Researcher: The target is a MORN repeat variant from Bizionia: MKNILAIVLMLTVTFAYSQEASTPPKYEKQGDFIIATYFHDNGAIAQKGQFNENNKLEGTWVSYDKTGNKQALSQYRNGIKVGTWLFWQDNNLREVDYNNNVIENVGEWTNKTQVAISN

The starting antibody Fv, numbered sequentially along each chain, is: VH: QVQLQQPGSELVRPGASVKLSCKASGYTFFPDDMHWVKQRPGQGLEWIGNIDPDFGITNYNEKFKRKATLTVDTSSNTAYMELSSLTSEDSAVYFCTVLYQPYWGQGTSVTVSS VL: DVVMTQTPLSLPVSLGDQASISCRSSQSLVNSNGNNQLHWYLQKPGQSPKLLIYKASNRASGVPDRFSGSGSGTDFTLKISRVEAEDLGVYFCSQQLQLPLTFGGGTKLEIK

Modeller: All structures and effects on binding here are computed estimates, untested by experiment.

Researcher: Is heavy-chain D32E, in CDR-H1, bad news for binding?

Modeller: Neither good nor bad, by prediction. Aspartate and glutamate both form a salt bridge with target R94, so either length of acid seems to serve. A few new contacts near the target's C-terminus bring no evident benefit, and the parent sequence stays.

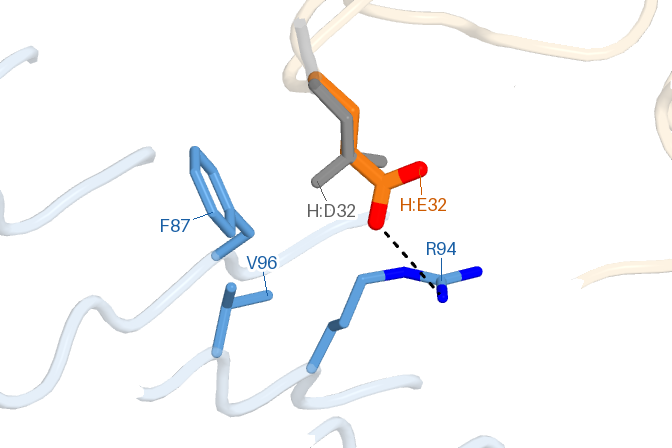
Heavy-chain D32E beside target F87, R94 and V96, with the old side chain gray, the new one orange and target residues blue. Here and below, any dashes link polar atoms that lie close in one sampled model; the description keeps to bonds found in a majority of the models.

Researcher: Would heavy-chain Y27D+Y100F be a stronger or a weaker candidate?

Modeller: Weaker, the models suggest. In CDR-H1, position 27 trades a hydrogen bond to target R94 for one to Q89. In CDR-H3, Y100 lies against target R94, I103 and V106, whereas phenylalanine keeps only V106. Either change could be responsible, and neither is kept.

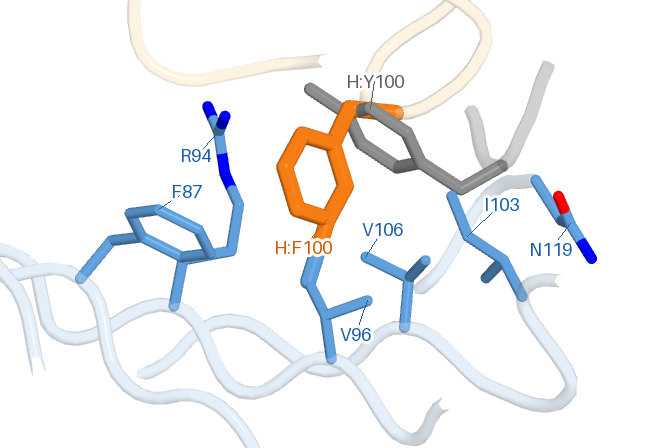
Heavy-chain Y100F with target F87, R94, V96, I103, V106 and N119.

Researcher: Suppose heavy-chain F55K+Q101Y and light-chain A60N are introduced. What happens?

Modeller: Predicted binding weakens greatly, and the mutant cannot be placed reliably. Heavy-chain F55, in CDR-H2, normally nestles among target Q47, L57, W61 and Y76, a largely hydrophobic patch that should suit a ring better than a charge. The other two positions make little or no contact, so I suspect the lysine, though it is not tested alone.

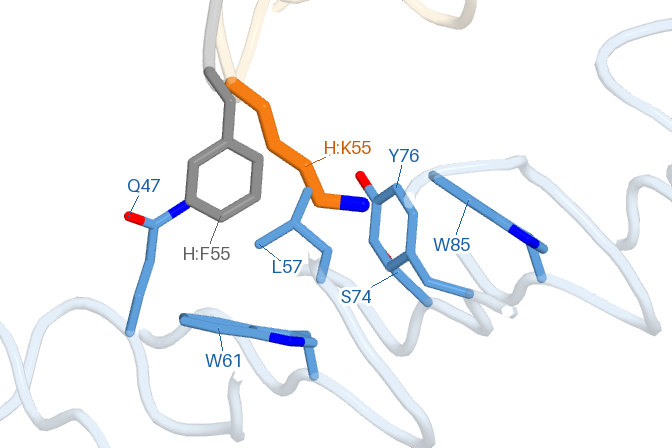
Heavy-chain F55K, laid onto the parent's pose, with target Q47, L57, W61, S74, Y76 and W85.

Researcher: Is heavy-chain F29L+P102G with light-chain S32G bad news?

Modeller: Yes, binding is predicted to weaken. Heavy-chain F29 rests on target F87, and leucine loses that contact. The two glycines alter no direct contacts but may loosen their loops. New packing by heavy-chain F30 on target Q71 and A72 apparently does not compensate, so the parent sequence stands.

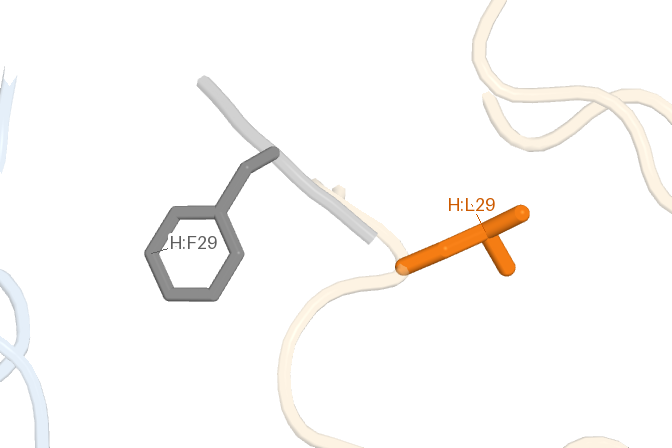
Heavy-chain F29L, with the old binder laid onto the new pose and no target residue close enough to draw.

Researcher: Would heavy-chain D54E make a stronger or a weaker candidate?

Modeller: Much stronger, by prediction. This CDR-H2 aspartate only grazes target Q47, S63 and S74, while glutamate hydrogen-bonds to S63. I infer that it helps to engage this polar patch where aspartate does not. The mutant becomes the parent sequence.

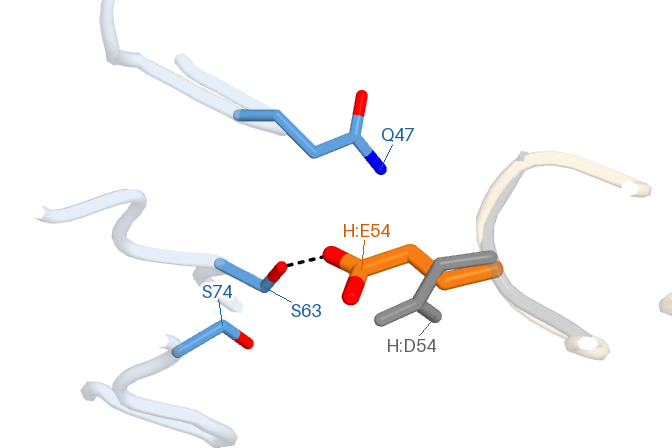
Heavy-chain D54E with target Q47, S63 and S74.

Researcher: Suppose we add heavy-chain P31Y+I57N and light-chain N33Y?

Modeller: Modelled binding improves. Heavy-chain Y31 keeps proline's contact with target F87 and adds Q89, while heavy-chain N57 gives up isoleucine's packing on target L57. In CDR-L1, N33 hydrogen-bonds to target E104; tyrosine instead bonds to D97 and lies across D97, E104 and N105. Light-chain N31 and S32 gain hydrogen bonds to target E104 as light-chain K55 loses its bonds to E104 and N105. The broad rings plausibly help, but the credit cannot be divided here. All three changes are carried forward.

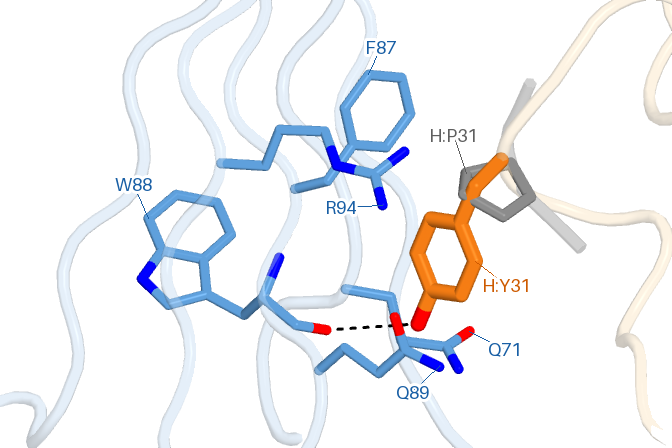
Heavy-chain P31Y with target Q71, F87, W88, Q89 and R94.

Researcher: Is heavy-chain D52F+Q101R bad news?

Modeller: Yes, very bad in the predictions, with no dependable binding pose. The mutant removes the salt bridge from D52, in CDR-H2, to target K81. It also puts a positive charge at heavy-chain 101, which sits near target R94 and might be repelled. This pair cannot tell those effects apart, and it is dropped.

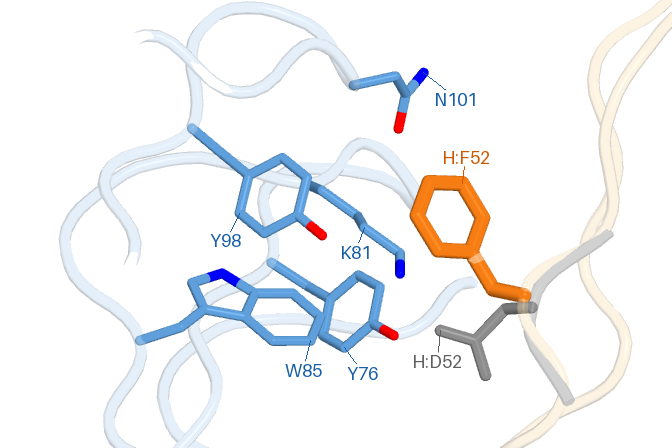
Heavy-chain D52F, laid onto the parent's pose, with target Y76, K81, W85, Y98 and N101.

Researcher: Would heavy-chain D52E with light-chain Y33L be stronger or weaker?

Modeller: Far weaker, the models indicate. Glutamate still touches target K81 and hydrogen-bonds to Y76, but the salt bridge is gone. Leucine, with neither ring nor hydroxyl, keeps target E104 and loses D97 and N105. Either loss may matter, and the parent sequence is unchanged.

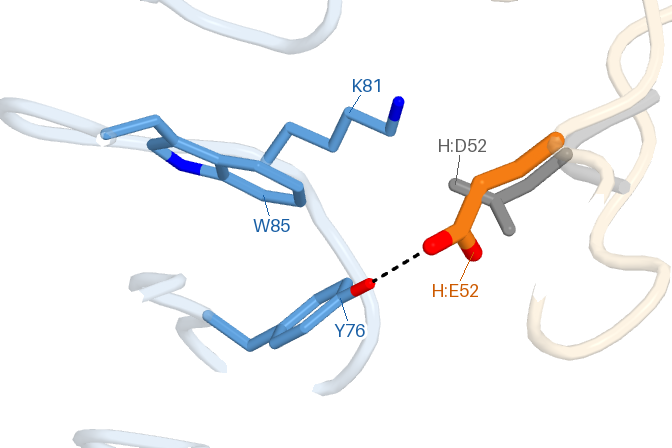
Heavy-chain D52E with target Y76, K81 and W85.

Researcher: Suppose heavy-chain Y100R is introduced alone. What happens?

Modeller: Predicted binding drops sharply, and no convincing complex emerges. In the parent sequence, tyrosine sits against target R94 and V106 and hydrogen-bonds to E108. Arginine would bring a positive charge beside R94 and suit the valine poorly, which may explain the result. Tyrosine stays.

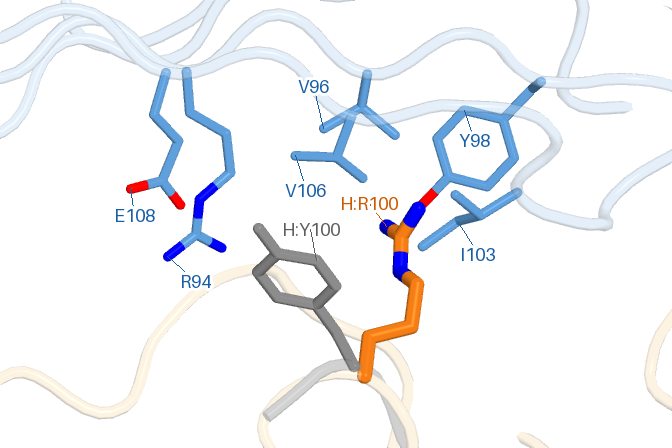
Heavy-chain Y100R, laid onto the parent's pose, with target R94, V96, Y98, I103, V106 and E108.

Researcher: Is heavy-chain D33Y with light-chain Y33S bad news?

Modeller: Yes, the predicted loss is large, and the pose becomes uncertain. The heavy-chain change replaces an acid paired with target K81 by a bulky neutral ring. The light-chain change removes the ring covering target D97, E104 and N105. With two contact sites altered together, neither takes sole blame.

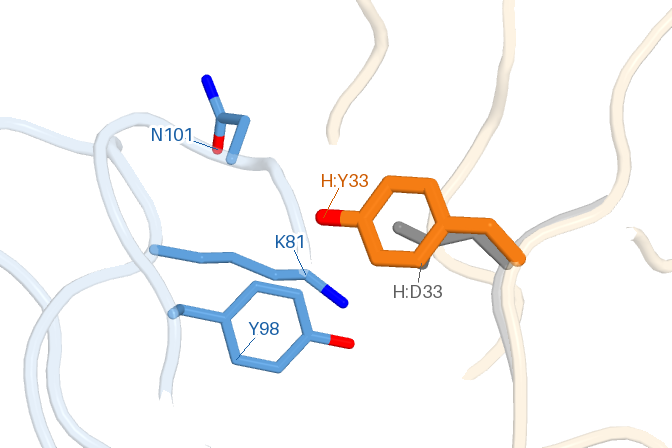
Heavy-chain D33Y, laid onto the parent's pose, with target K81, Y98 and N101.

Researcher: Would heavy-chain Y31V be a stronger or a weaker candidate?

Modeller: Weaker, by prediction. Valine still meets target F87 but no longer reaches Q89. This single change shows tyrosine contributing, probably by covering more of the strand surface, so it is retained.

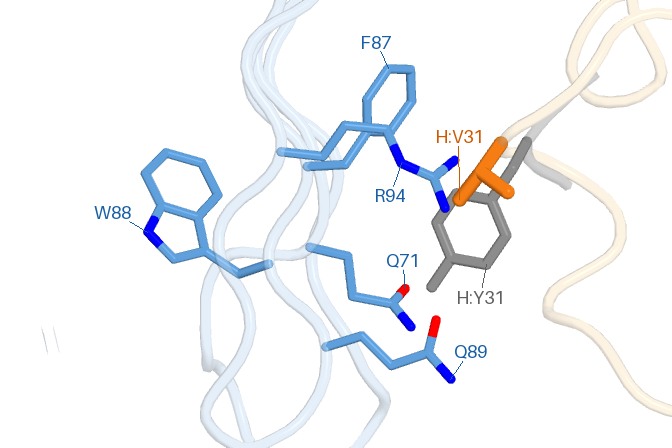
Heavy-chain Y31V with target Q71, F87, W88, Q89 and R94.

Researcher: Suppose heavy-chain N57D and light-chain L97P go in together?

Modeller: Binding is expected to weaken greatly, and the model finds no trustworthy placement. Heavy-chain N57 only skims target L57, Y76, G79 and K81, and light-chain L97 just brushes target V102, so the contacts do not explain it. Proline might distort CDR-L3, but that is conjecture. Neither change is kept.

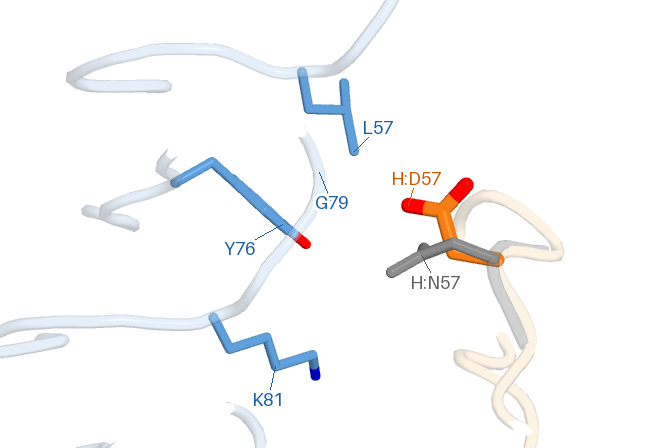
Heavy-chain N57D, laid onto the parent's pose, with target L57, Y76, G79 and K81.

Researcher: Is heavy-chain E54V bad news?

Modeller: Neither good nor bad, the models say. Glutamate hydrogen-bonds to target Q47 and S63 in the parent sequence, while valine simply packs against Q47. Nonpolar contact can apparently substitute, so the gain over aspartate need not depend on charge, length or hydrogen bonds. Glutamate remains.

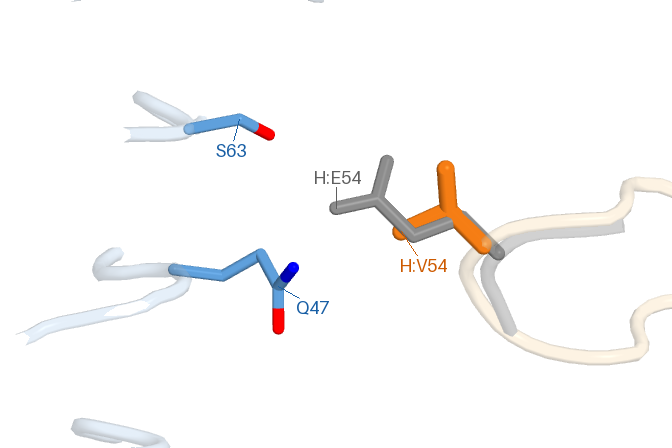
Heavy-chain E54V with target Q47 and S63.

Researcher: Would heavy-chain F55Y with light-chain Y33F be stronger or weaker?

Modeller: Much weaker in the predictions, and it docks differently. Heavy-chain 55 leaves target Q47, L57 and W61 for Y64, G68 and a hydrogen bond to the I45 backbone. Light-chain 33 leaves target D97, E104 and N105 for V106 and G107. The added hydroxyl may fit the hydrophobic patch badly, or the removed one may be needed at target D97. The parent sequence keeps both original rings.

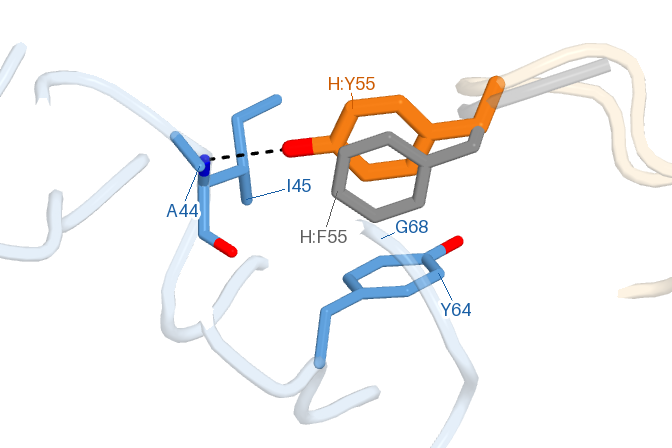
Heavy-chain F55Y, with the old binder laid onto the new pose, beside target A44, I45, Y64 and G68.

Researcher: Suppose we introduce heavy-chain D52E+E54W and light-chain S32R?

Modeller: Modelled binding weakens. This time E52 keeps the salt bridge to target K81 and bonds to Y76. Tryptophan trades hydrogen bonds to target Q47 and S63 for packing on S63, A72, W85 and F87. Arginine swaps serine's hydrogen bonds to target E104 for a salt bridge, while light-chain N31 stops packing there. These plausible contacts do not explain the decline, although crowding is possible. The mutant is set aside.

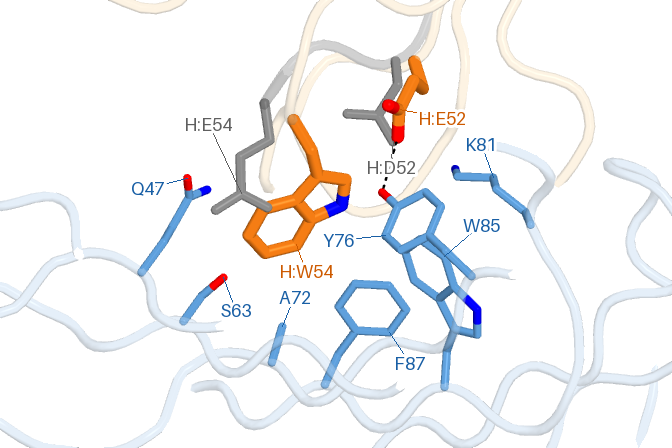
Heavy-chain E54W and D52E with target Q47, S63, A72, Y76, K81, W85 and F87.

Researcher: Is heavy-chain F30K+D52F bad news?

Modeller: No, it is predicted to be good news, and the pose shifts. Position 30 gives up target F87 and only brushes Q71. F52 exchanges the salt bridge to target K81 for aromatic packing on W85. Heavy-chain Y31 gains target Q71 and A72, while heavy-chain Y100 loses R94 and E108. The D52 salt bridge is therefore dispensable here, suggesting that Q101R, or its combination with F52, caused the earlier loss. Neither change earns the credit alone, and both are kept.

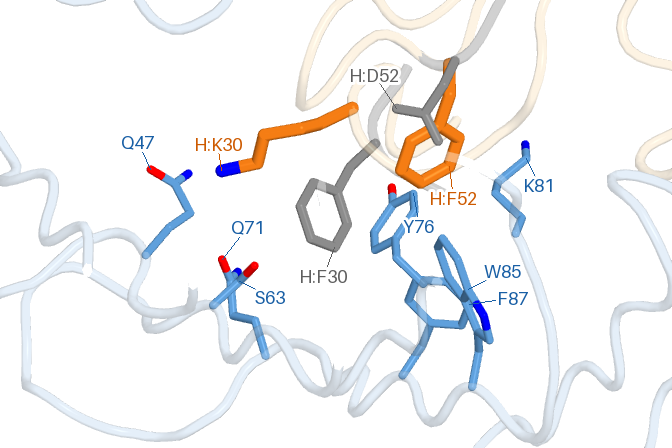
Heavy-chain D52F and F30K with target Q47, S63, Q71, Y76, K81, W85 and F87.

Researcher: Which design is best overall?

Modeller: That last mutant, carrying heavy-chain F30K+P31Y+D52F+D54E+I57N and light-chain N33Y. Its modelled interface is confident, and its predicted binding is far better than the starting design's.

Its sequence is: VH: QVQLQQPGSELVRPGASVKLSCKASGYTFKYDDMHWVKQRPGQGLEWIGNIFPEFGNTNYNEKFKRKATLTVDTSSNTAYMELSSLTSEDSAVYFCTVLYQPYWGQGTSVTVSS VL: DVVMTQTPLSLPVSLGDQASISCRSSQSLVNSYGNNQLHWYLQKPGQSPKLLIYKASNRASGVPDRFSGSGSGTDFTLKISRVEAEDLGVYFCSQQLQLPLTFGGGTKLEIK

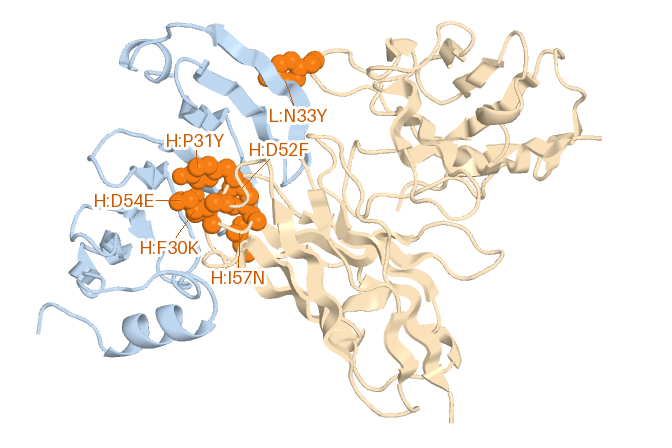
The final complex, with the target pale blue, the binder pale orange and side chains differing from the start as orange spheres.

Researcher: What does this target want from a binder?

Modeller: The predictions favor aromatic rings spread across its strands. On the heavy chain, that means Y31 against target S63, Q71, A72 and F87, F55 among Q47, L57, W61 and Y76, and Y100 on I103 and V106. Heavy-chain F52 on target W85 is favored in company with K30. Light-chain Y33 supplies a ring and a hydroxyl at target D97, while light-chain N31 and S32 hydrogen-bond to target E104.

The best model also keeps acids at heavy-chain 32 and 33, facing target R94 and K81. At heavy-chain 54, glutamate or valine is preferred to aspartate.

The clearest things to avoid are arginine at heavy-chain 100 and shrinking heavy-chain Y31 to valine. Replacing heavy-chain F55, heavy-chain D33 or light-chain Y33, or putting proline at light-chain 97, also looks risky, though that evidence comes only from combined changes.